The binder covers a patch of beta strands and adjoining loops on a PKD domain-containing protein from Bacteria division WOR-3. This surface mixes small residues and accessible backbone with aromatic and charged side chains.

Target sequence: MSIRRAWRAGVLVLLGACEMAGPLGGENHRPWSPAVSGPSAALVGERLEFSVVVFDPDGDRVRVFVAWGDGDTSDYGEFVFSGAEVIFEHSYREPGTFSISARCHDLEPKFSDWSRPRAVSVTRP

The binder is a nanobody (VHH) with this starting sequence: DVQLQASGGGSVQAGGSLRLSCVASQNILSIDVMGWYRQVPGSQRERVALINSRGTAYAGSVEGRFTISRDNAKNSIYLQMNNLKPEDSAVYYCRAWGDDVYWGQGTQVTVSS

Numbering runs sequentially along each chain and follows no antibody scheme. All structures and outcomes here are computed, and none has been checked by experiment. Each round makes several changes at once to the incumbent, the best design so far.

## Round 1: Neighbours in CDR1

Binder Asp32 rests on target Ala35 and forms salt bridges with Arg116 and Arg118, while binder Val33 touches target Phe55. Is the D32E, V33W variant worse at binding than the starting design?

Yes, it is predicted to be far worse, and no reliable pose emerges. Glutamate keeps the charge but may overreach the arginines, and tryptophan may be too bulky for valine's place.

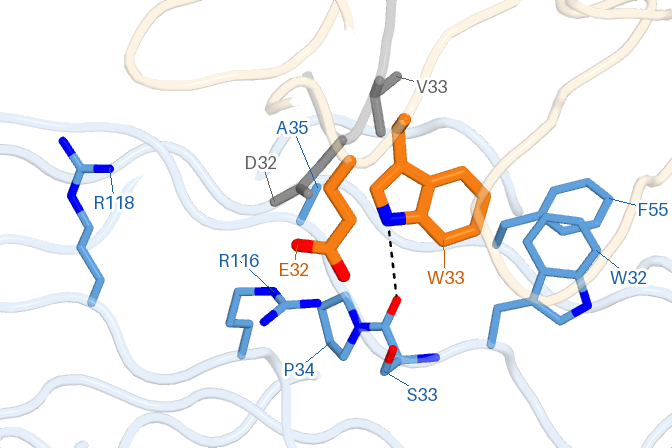
V33W and D32E near target Ala35, Phe55, Arg116 and Arg118, with old side chains gray, new ones orange and target residues blue. Only one of the repeated predictions is pictured each time, with dashes for its possible hydrogen bonds; only those that persist from model to model count as bonds in the text.

## Round 2: Smaller side chains

V33A trims the binder's contact with target Phe55, and D99S replaces an aspartate whose backbone hydrogen-bonds to that of target Gly38. Should this pair be avoided?

Yes, predicted binding drops sharply, and the nanobody cannot be placed with confidence. Alanine may cover too little of the aromatic ring, though the serine could also contribute.

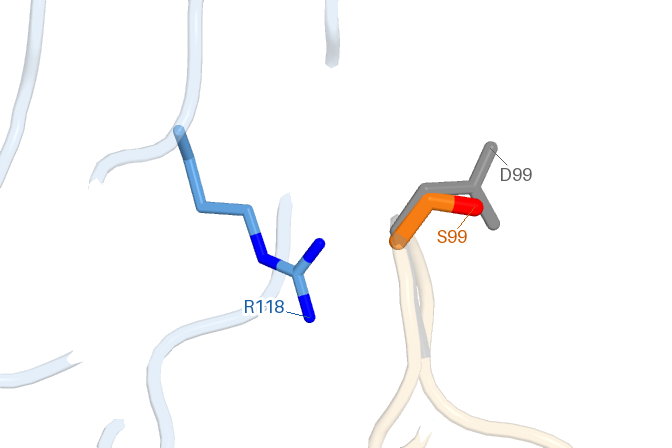
D99S beside target Arg118.

## Round 3: Across the three loops

Binder Leu29 grazes target Arg116, Leu50 lies against target Phe55 and Gly83, and the Gly98 backbone hydrogen-bonds to target Ser37 and Arg118. Do L29Y, L50G and G98S hurt binding?

Yes, they are predicted to hurt it badly, leaving no dependable pose. Glycine at 50 removes a hydrophobic side chain, and serine at 98 may crowd a close backbone approach.

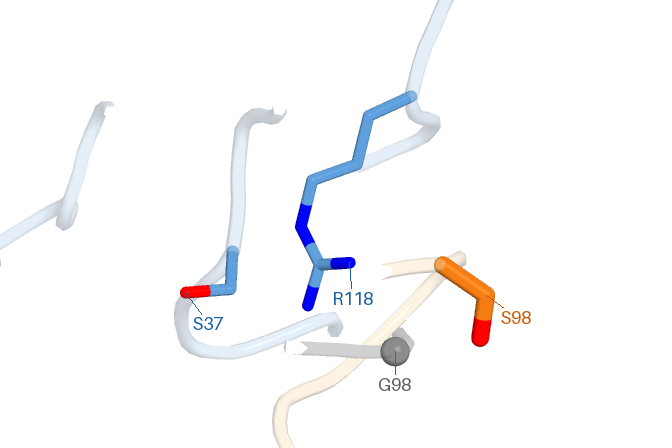
G98S with target Ser37 and Arg118.

## Round 4: Two aromatic rings

D32W replaces the binder's partner for target Arg116 and Arg118, and L50Y replaces the leucine on target Phe55 and Gly83. How would they alter engagement with the target?

They greatly weaken modelled engagement, and the binding geometry becomes uncertain. Tryptophan cannot form the salt bridges, and tyrosine may not fit where leucine does.

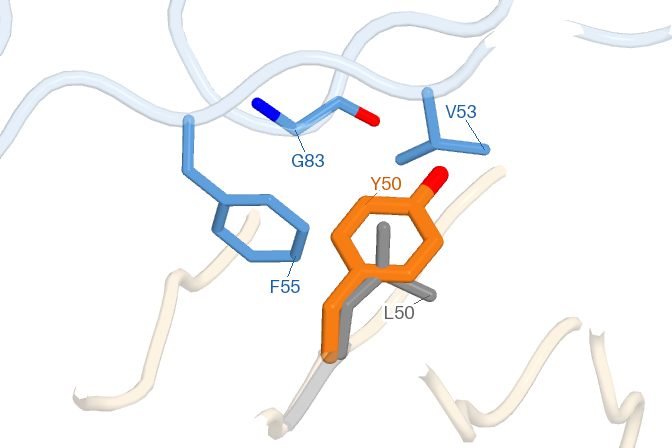
L50Y laid onto the incumbent's pose, near target Val53, Phe55 and Gly83.

## Round 5: Arginine in CDR3

Binder Trp97 contacts target Ser37 and Val53 and hydrogen-bonds to Ser51. Binder Leu29 only brushes target Arg116, as Val101 does target Ser37 and Ser51. Is the L29F, W97R, V101I variant a poorer binder than the incumbent?

Yes, far poorer in the prediction, with no convincing pose. A flexible, charged arginine is probably a poor substitute for a broad ring lying on the strands.

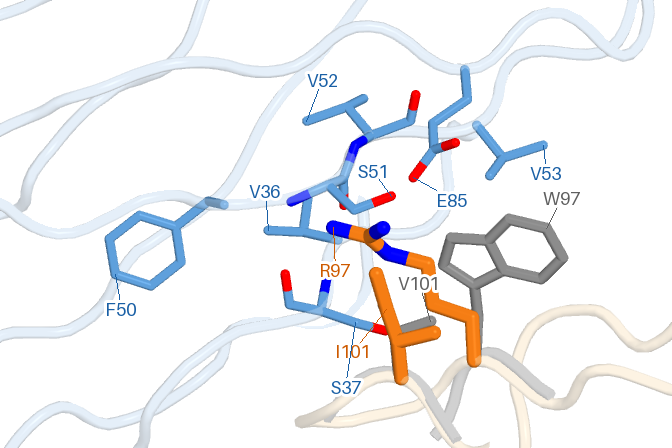
W97R and V101I laid onto the incumbent's pose, near target Ser37, Ser51, Val53 and Glu85.

## Round 6: Around the target's aromatics

Binder Val33 and Asn52 both touch target Phe55, and Asn52 also meets target Trp32. Should V33F with N52M be avoided?

Yes, expected binding falls steeply, and the complex is too uncertain to assign contacts. Both replacements are larger, so crowding around target Phe55 is a plausible cause.

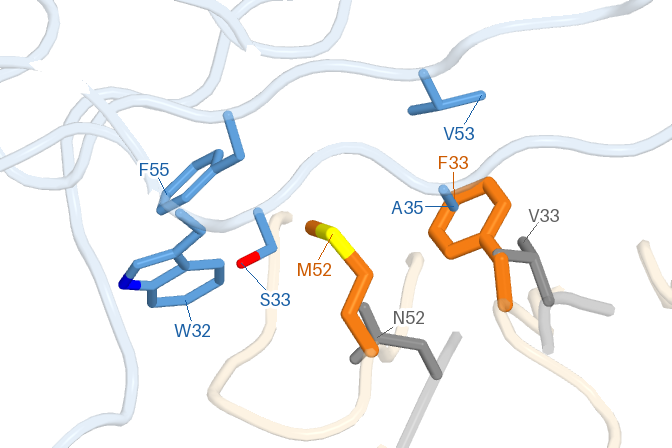
V33F and N52M near target Trp32, Val53 and Phe55.

## Round 7: A hydroxyl and an amide

In CDR2, Ala57 sits against target Phe55, and in CDR3, Asp100 sits against target Gly38. Do A57S and D100N hurt binding?

No, they are predicted to help greatly, and both pass into the new incumbent. Ser57 and Asn100 keep the same partners, so the contacts do not explain the gain. Added polarity at 57 or the loss of charge at 100 could be responsible.

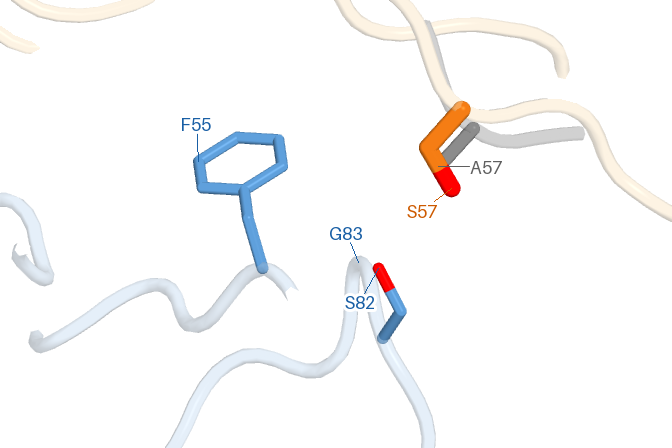
A57S with target Phe55, Ser82 and Gly83.

## Round 8: Conservative swaps

Binder Leu50 covers target Phe55 and Gly83, Thr56 skims target Trp32, and Val101 skims target Ser37 and Ser51. What would L50V, T56S and V101I do to engagement?

They weaken it greatly in the model. Val50 keeps leucine's partners, Ser56 makes no consistent contact, and Ile101 settles on target Ser51. Elsewhere, binder Ser57 leaves target Phe55, and Asp99 loses its backbone bond to target Gly38. These indirect losses may explain the cost of such mild changes.

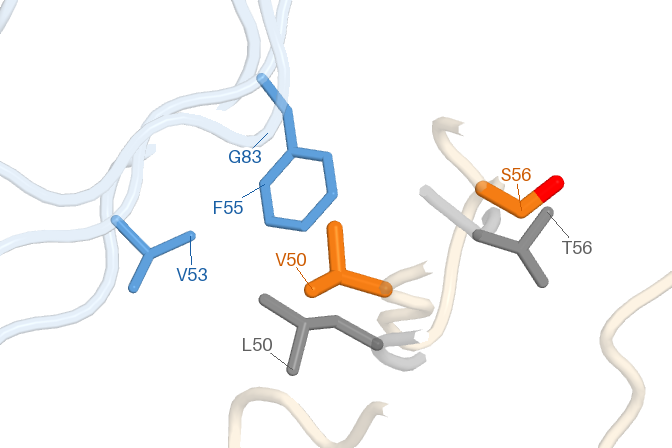
L50V and T56S near target Val53, Phe55 and Gly83.

## Round 9: Redistributing bulk

Binder Ser30 just reaches target Arg116, Trp97 meets target Ser37, Ser51 and Val53, and Asp99 pairs with target Gly38 through the backbone. Does the S30Q, W97L, D99Y variant bind less well than the incumbent?

Yes, its predicted binding is much weaker, and its placement is unresolved. Leucine lacks tryptophan's flat face and side-chain hydrogen-bond donor, which may account for part of the loss.

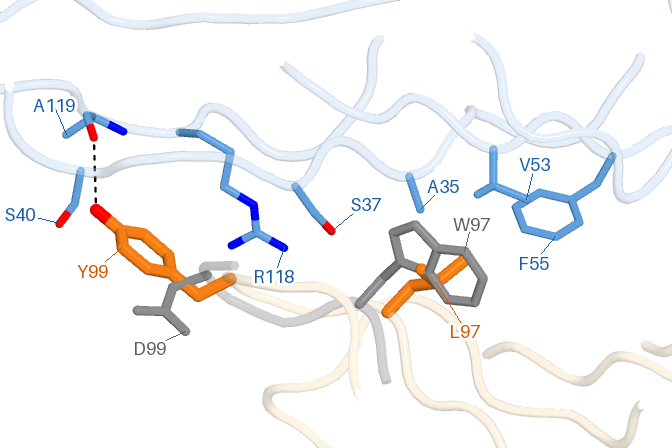
W97L and D99Y near target Ser37, Ser40, Val53 and Arg118.

## Round 10: Two nonpolar replacements

S57A returns the binder residue on target Phe55 to alanine, and D99L puts leucine where the backbone bonds to target Gly38. Are these changes best avoided?

Yes, computed binding drops heavily, with no trustworthy pose. Both sites may prefer polar side chains, but because the leucine comes along, this does not show that serine caused the gain in round 7.

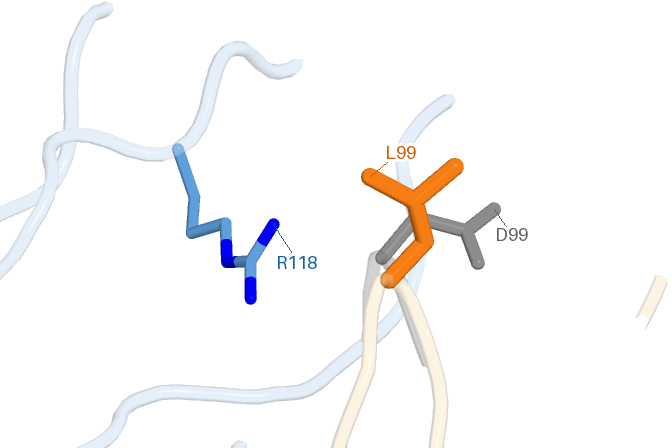
D99L beside target Arg118.

## Round 11: Relocating a charge

Binder Leu29 lightly touches target Arg116, Ser57 rests on target Phe55, and Asp99 shares a backbone bond with target Gly38. Do L29Q, S57D and D99Q harm binding?

No, predicted binding improves, and all three join the incumbent. Gln29 still only grazes target Arg116. Asp57 now lies against target Trp7 and hydrogen-bonds to Ser82. Gln99 keeps the backbone pairing, adds a hydrogen bond to the target's Gly38 backbone, and touches Ser40. Meanwhile, binder Asn52 gives up target Trp32, and Trp97 gives up target Ser37. The new polar contacts plausibly outweigh those losses, though no single change can take the credit.

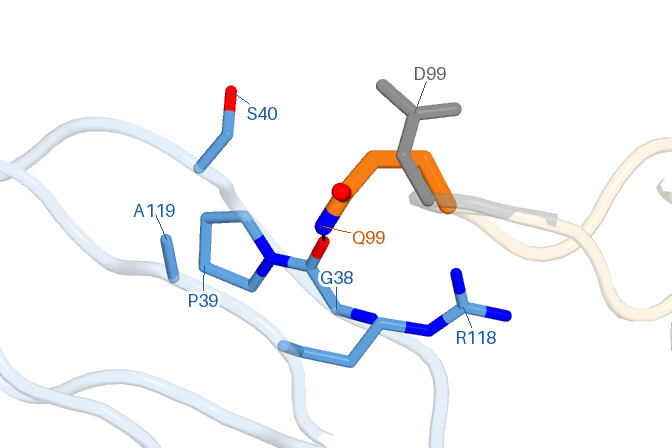
D99Q with target Gly38, Pro39, Ser40 and Arg118.

## Round 12: Replacing two amides

Binder Asn52 now touches target Trp7, while Gln99 engages target Gly38 and Ser40. How would N52T and Q99L affect engagement?

They are expected to weaken it severely. Thr52 contacts target Phe55 instead. Leu99 retains the backbone pairing and leans on target Arg118, but loses the added hydrogen bond and the Ser40 contact. This suggests that nonpolar contact does not make up for glutamine's amide, although the threonine may share the blame.

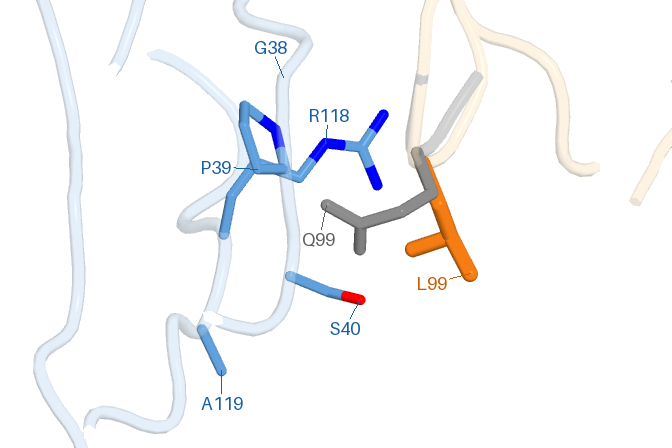
Q99L with target Gly38, Ser40 and Arg118.

## Round 13: CDR3 over the strands

Binder Trp97 hydrogen-bonds to target Ser51 and lies across Val53 and Glu85, while binder Val101 brushes target Ser37 and Ser51. Is the W97L, V101Q variant worse at binding than the incumbent?

Yes, it is modelled as far worse. Leu97 holds only target Val53, and Gln101 hydrogen-bonds to target Ser51 and Glu85. The nanobody shifts, with its Gln99 meeting target Arg118 and its Val33 losing a contact with target Val53. The new hydrogen bonds apparently cannot replace the ring's fit.

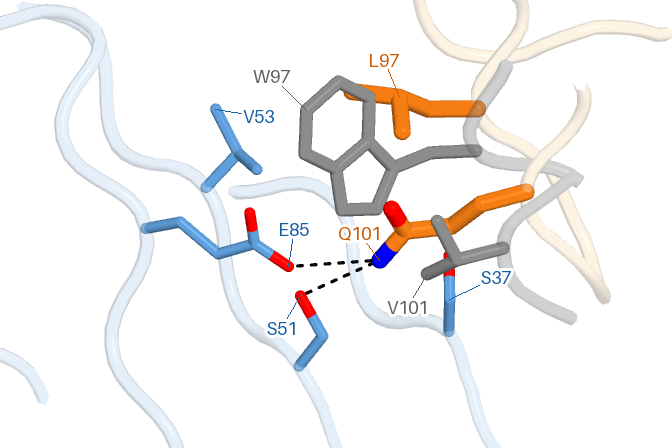
W97L and V101Q with target Ser37, Ser51, Val53 and Glu85.

## Round 14: Glutamate in CDR3

Binder Asn52 contacts target Trp7, Trp97 contacts target Ser51, Val53 and Glu85, and Val101 skims target Ser37 and Ser51. Should the combination N52Y, W97E and V101I be avoided?

Yes, predicted binding falls a long way, and no clear pose is found. Glutamate at 97 removes the ring and would sit near target Glu85, where like charges may repel.

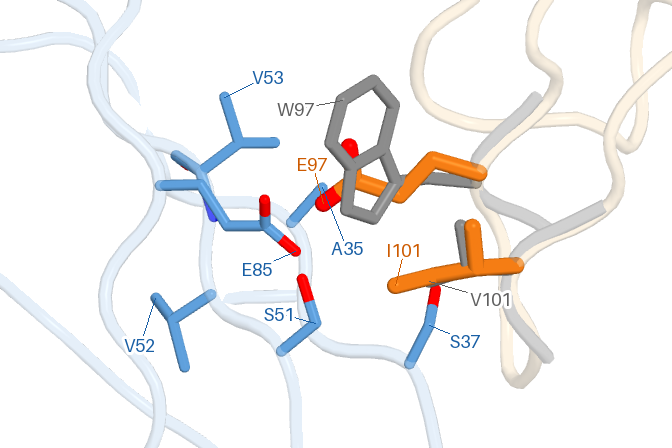
W97E and V101I laid onto the incumbent's pose, near target Ser51, Val53 and Glu85.

## Round 15: Glycines in and out

Binder Asn52 rests on target Trp7, Gly55 grazes target Trp7 and Trp32, and the Gly98 backbone bonds to target Ser37 and Arg118. Do N52G, G55F and G98N hurt binding?

Yes, the computed loss is large, and the arrangement of the complex is unclear. Glycine permits close approaches and unusual backbone angles, so moving it around may distort either loop.

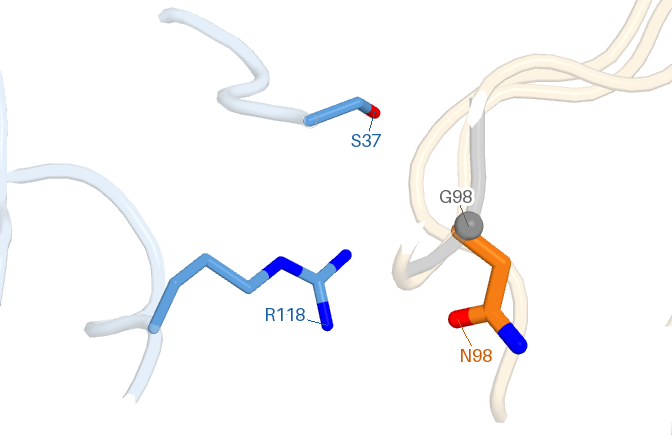
G98N with target Ser37 and Arg118.

## Round 16: Around target Glu85

Binder Arg95 forms a salt bridge with target Glu85, which binder Trp97 also touches along with target Ser51 and Val53. How would R95N and W97Y change engagement?

They weaken predicted engagement. Asn95 has no stable contact, and Tyr97 stays on target Val53 and Glu85 without the Ser51 hydrogen bond. The pose moves, parting binder Val33 from target Val53 and binder Gln99 from target Ser40. The drop is milder than in the other rounds that replace Trp97, hinting that an aromatic ring preserves part of its role.

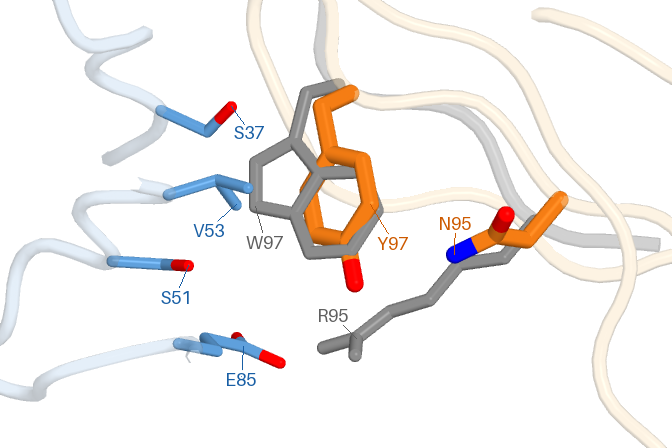
W97Y and R95N with target Ser51, Val53 and Glu85.

## Round 17: A charge and a methyl group

Binder Leu50 sits on target Phe55 and Gly83, and Gly98 offers its backbone to target Ser37 and Arg118. Is the L50R, G98A variant a weaker binder than the incumbent?

Yes, much weaker by prediction, without a credible pose. Arginine would bring charge into a nonpolar contact, and even a methyl group may be too much at 98.

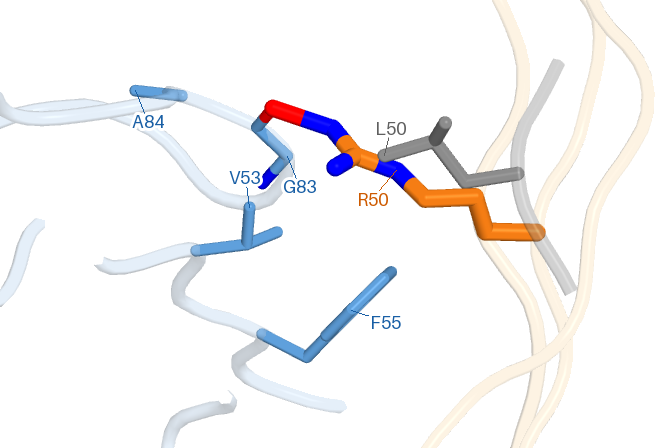
L50R near target Val53, Phe55 and Gly83.

## Round 18: Aspartate and tyrosine

Ala59 in CDR2 has no lasting contact with the target, while binder Gln99 bonds to target Gly38 and touches Ser40. Should A59D with Q99Y be avoided?

Yes, modelled binding drops sharply. Asp59 likewise finds no steady partner. Tyr99 keeps the backbone pairing, contacts target Ser40 and Ala119, and hydrogen-bonds to the Ala119 backbone. These contacts do not readily explain the drop, which might reflect the loss of glutamine's added bond to Gly38 or the new charge at 59.

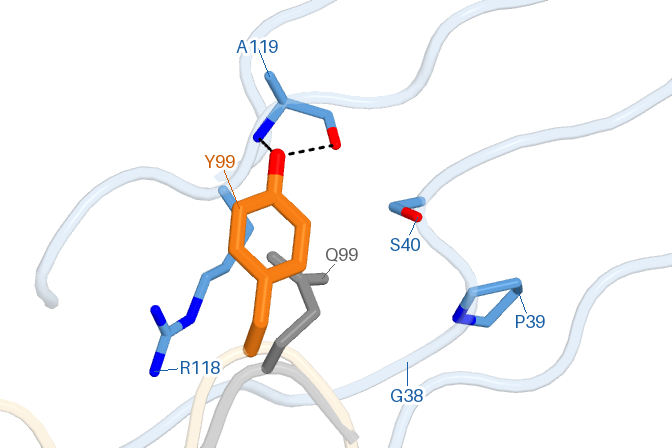
Q99Y with target Gly38, Ser40 and Ala119.

## What this target wants

The best design is the incumbent from round 11, which differs from the start by L29Q, A57D, D99Q and D100N. It is predicted to bind far better than the start, with a confidently modelled interface.

Final sequence: DVQLQASGGGSVQAGGSLRLSCVASQNIQSIDVMGWYRQVPGSQRERVALINSRGTDYAGSVEGRFTISRDNAKNSIYLQMNNLKPEDSAVYYCRAWGQNVYWGQGTQVTVSS

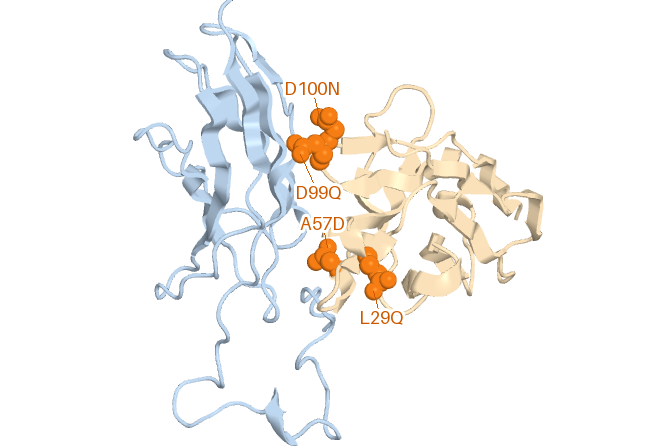
The whole final complex, with the target pale blue, the binder pale orange and the side chains that differ from the start as orange spheres.

The predictions favor a CDR3 that fits closely against the target's strands. Binder Arg95 supplies a positive charge for target Glu85, Trp97 covers target Val53 while bonding to Ser51, and Gly98 brings its backbone to target Ser37 and Arg118. Neutral amides at binder positions 99 and 100 suit the region around target Gly38.

Elsewhere, they favor aspartate at 32 for target Arg116 and Arg118, and the medium-sized hydrophobic Val33 and Leu50 around target Phe55. Both improvements include a small polar residue at 57. In the final model, binder Asn52 and Asp57 meet target Trp7, and Arg54 meets target Trp32. The framework contributes too, with Arg47 bonding to the backbone of target Gly83 and Glu63 pairing with target Arg8.

The predictions disfavor variants that replace binder Trp97 or Gly98, resize the side chains at 32, 33, 50 or 52, or put leucine or tyrosine at 99. Since every round combines changes, these preferences are inferences, but together they favor keeping the central packing intact and adjusting the polar contacts around it.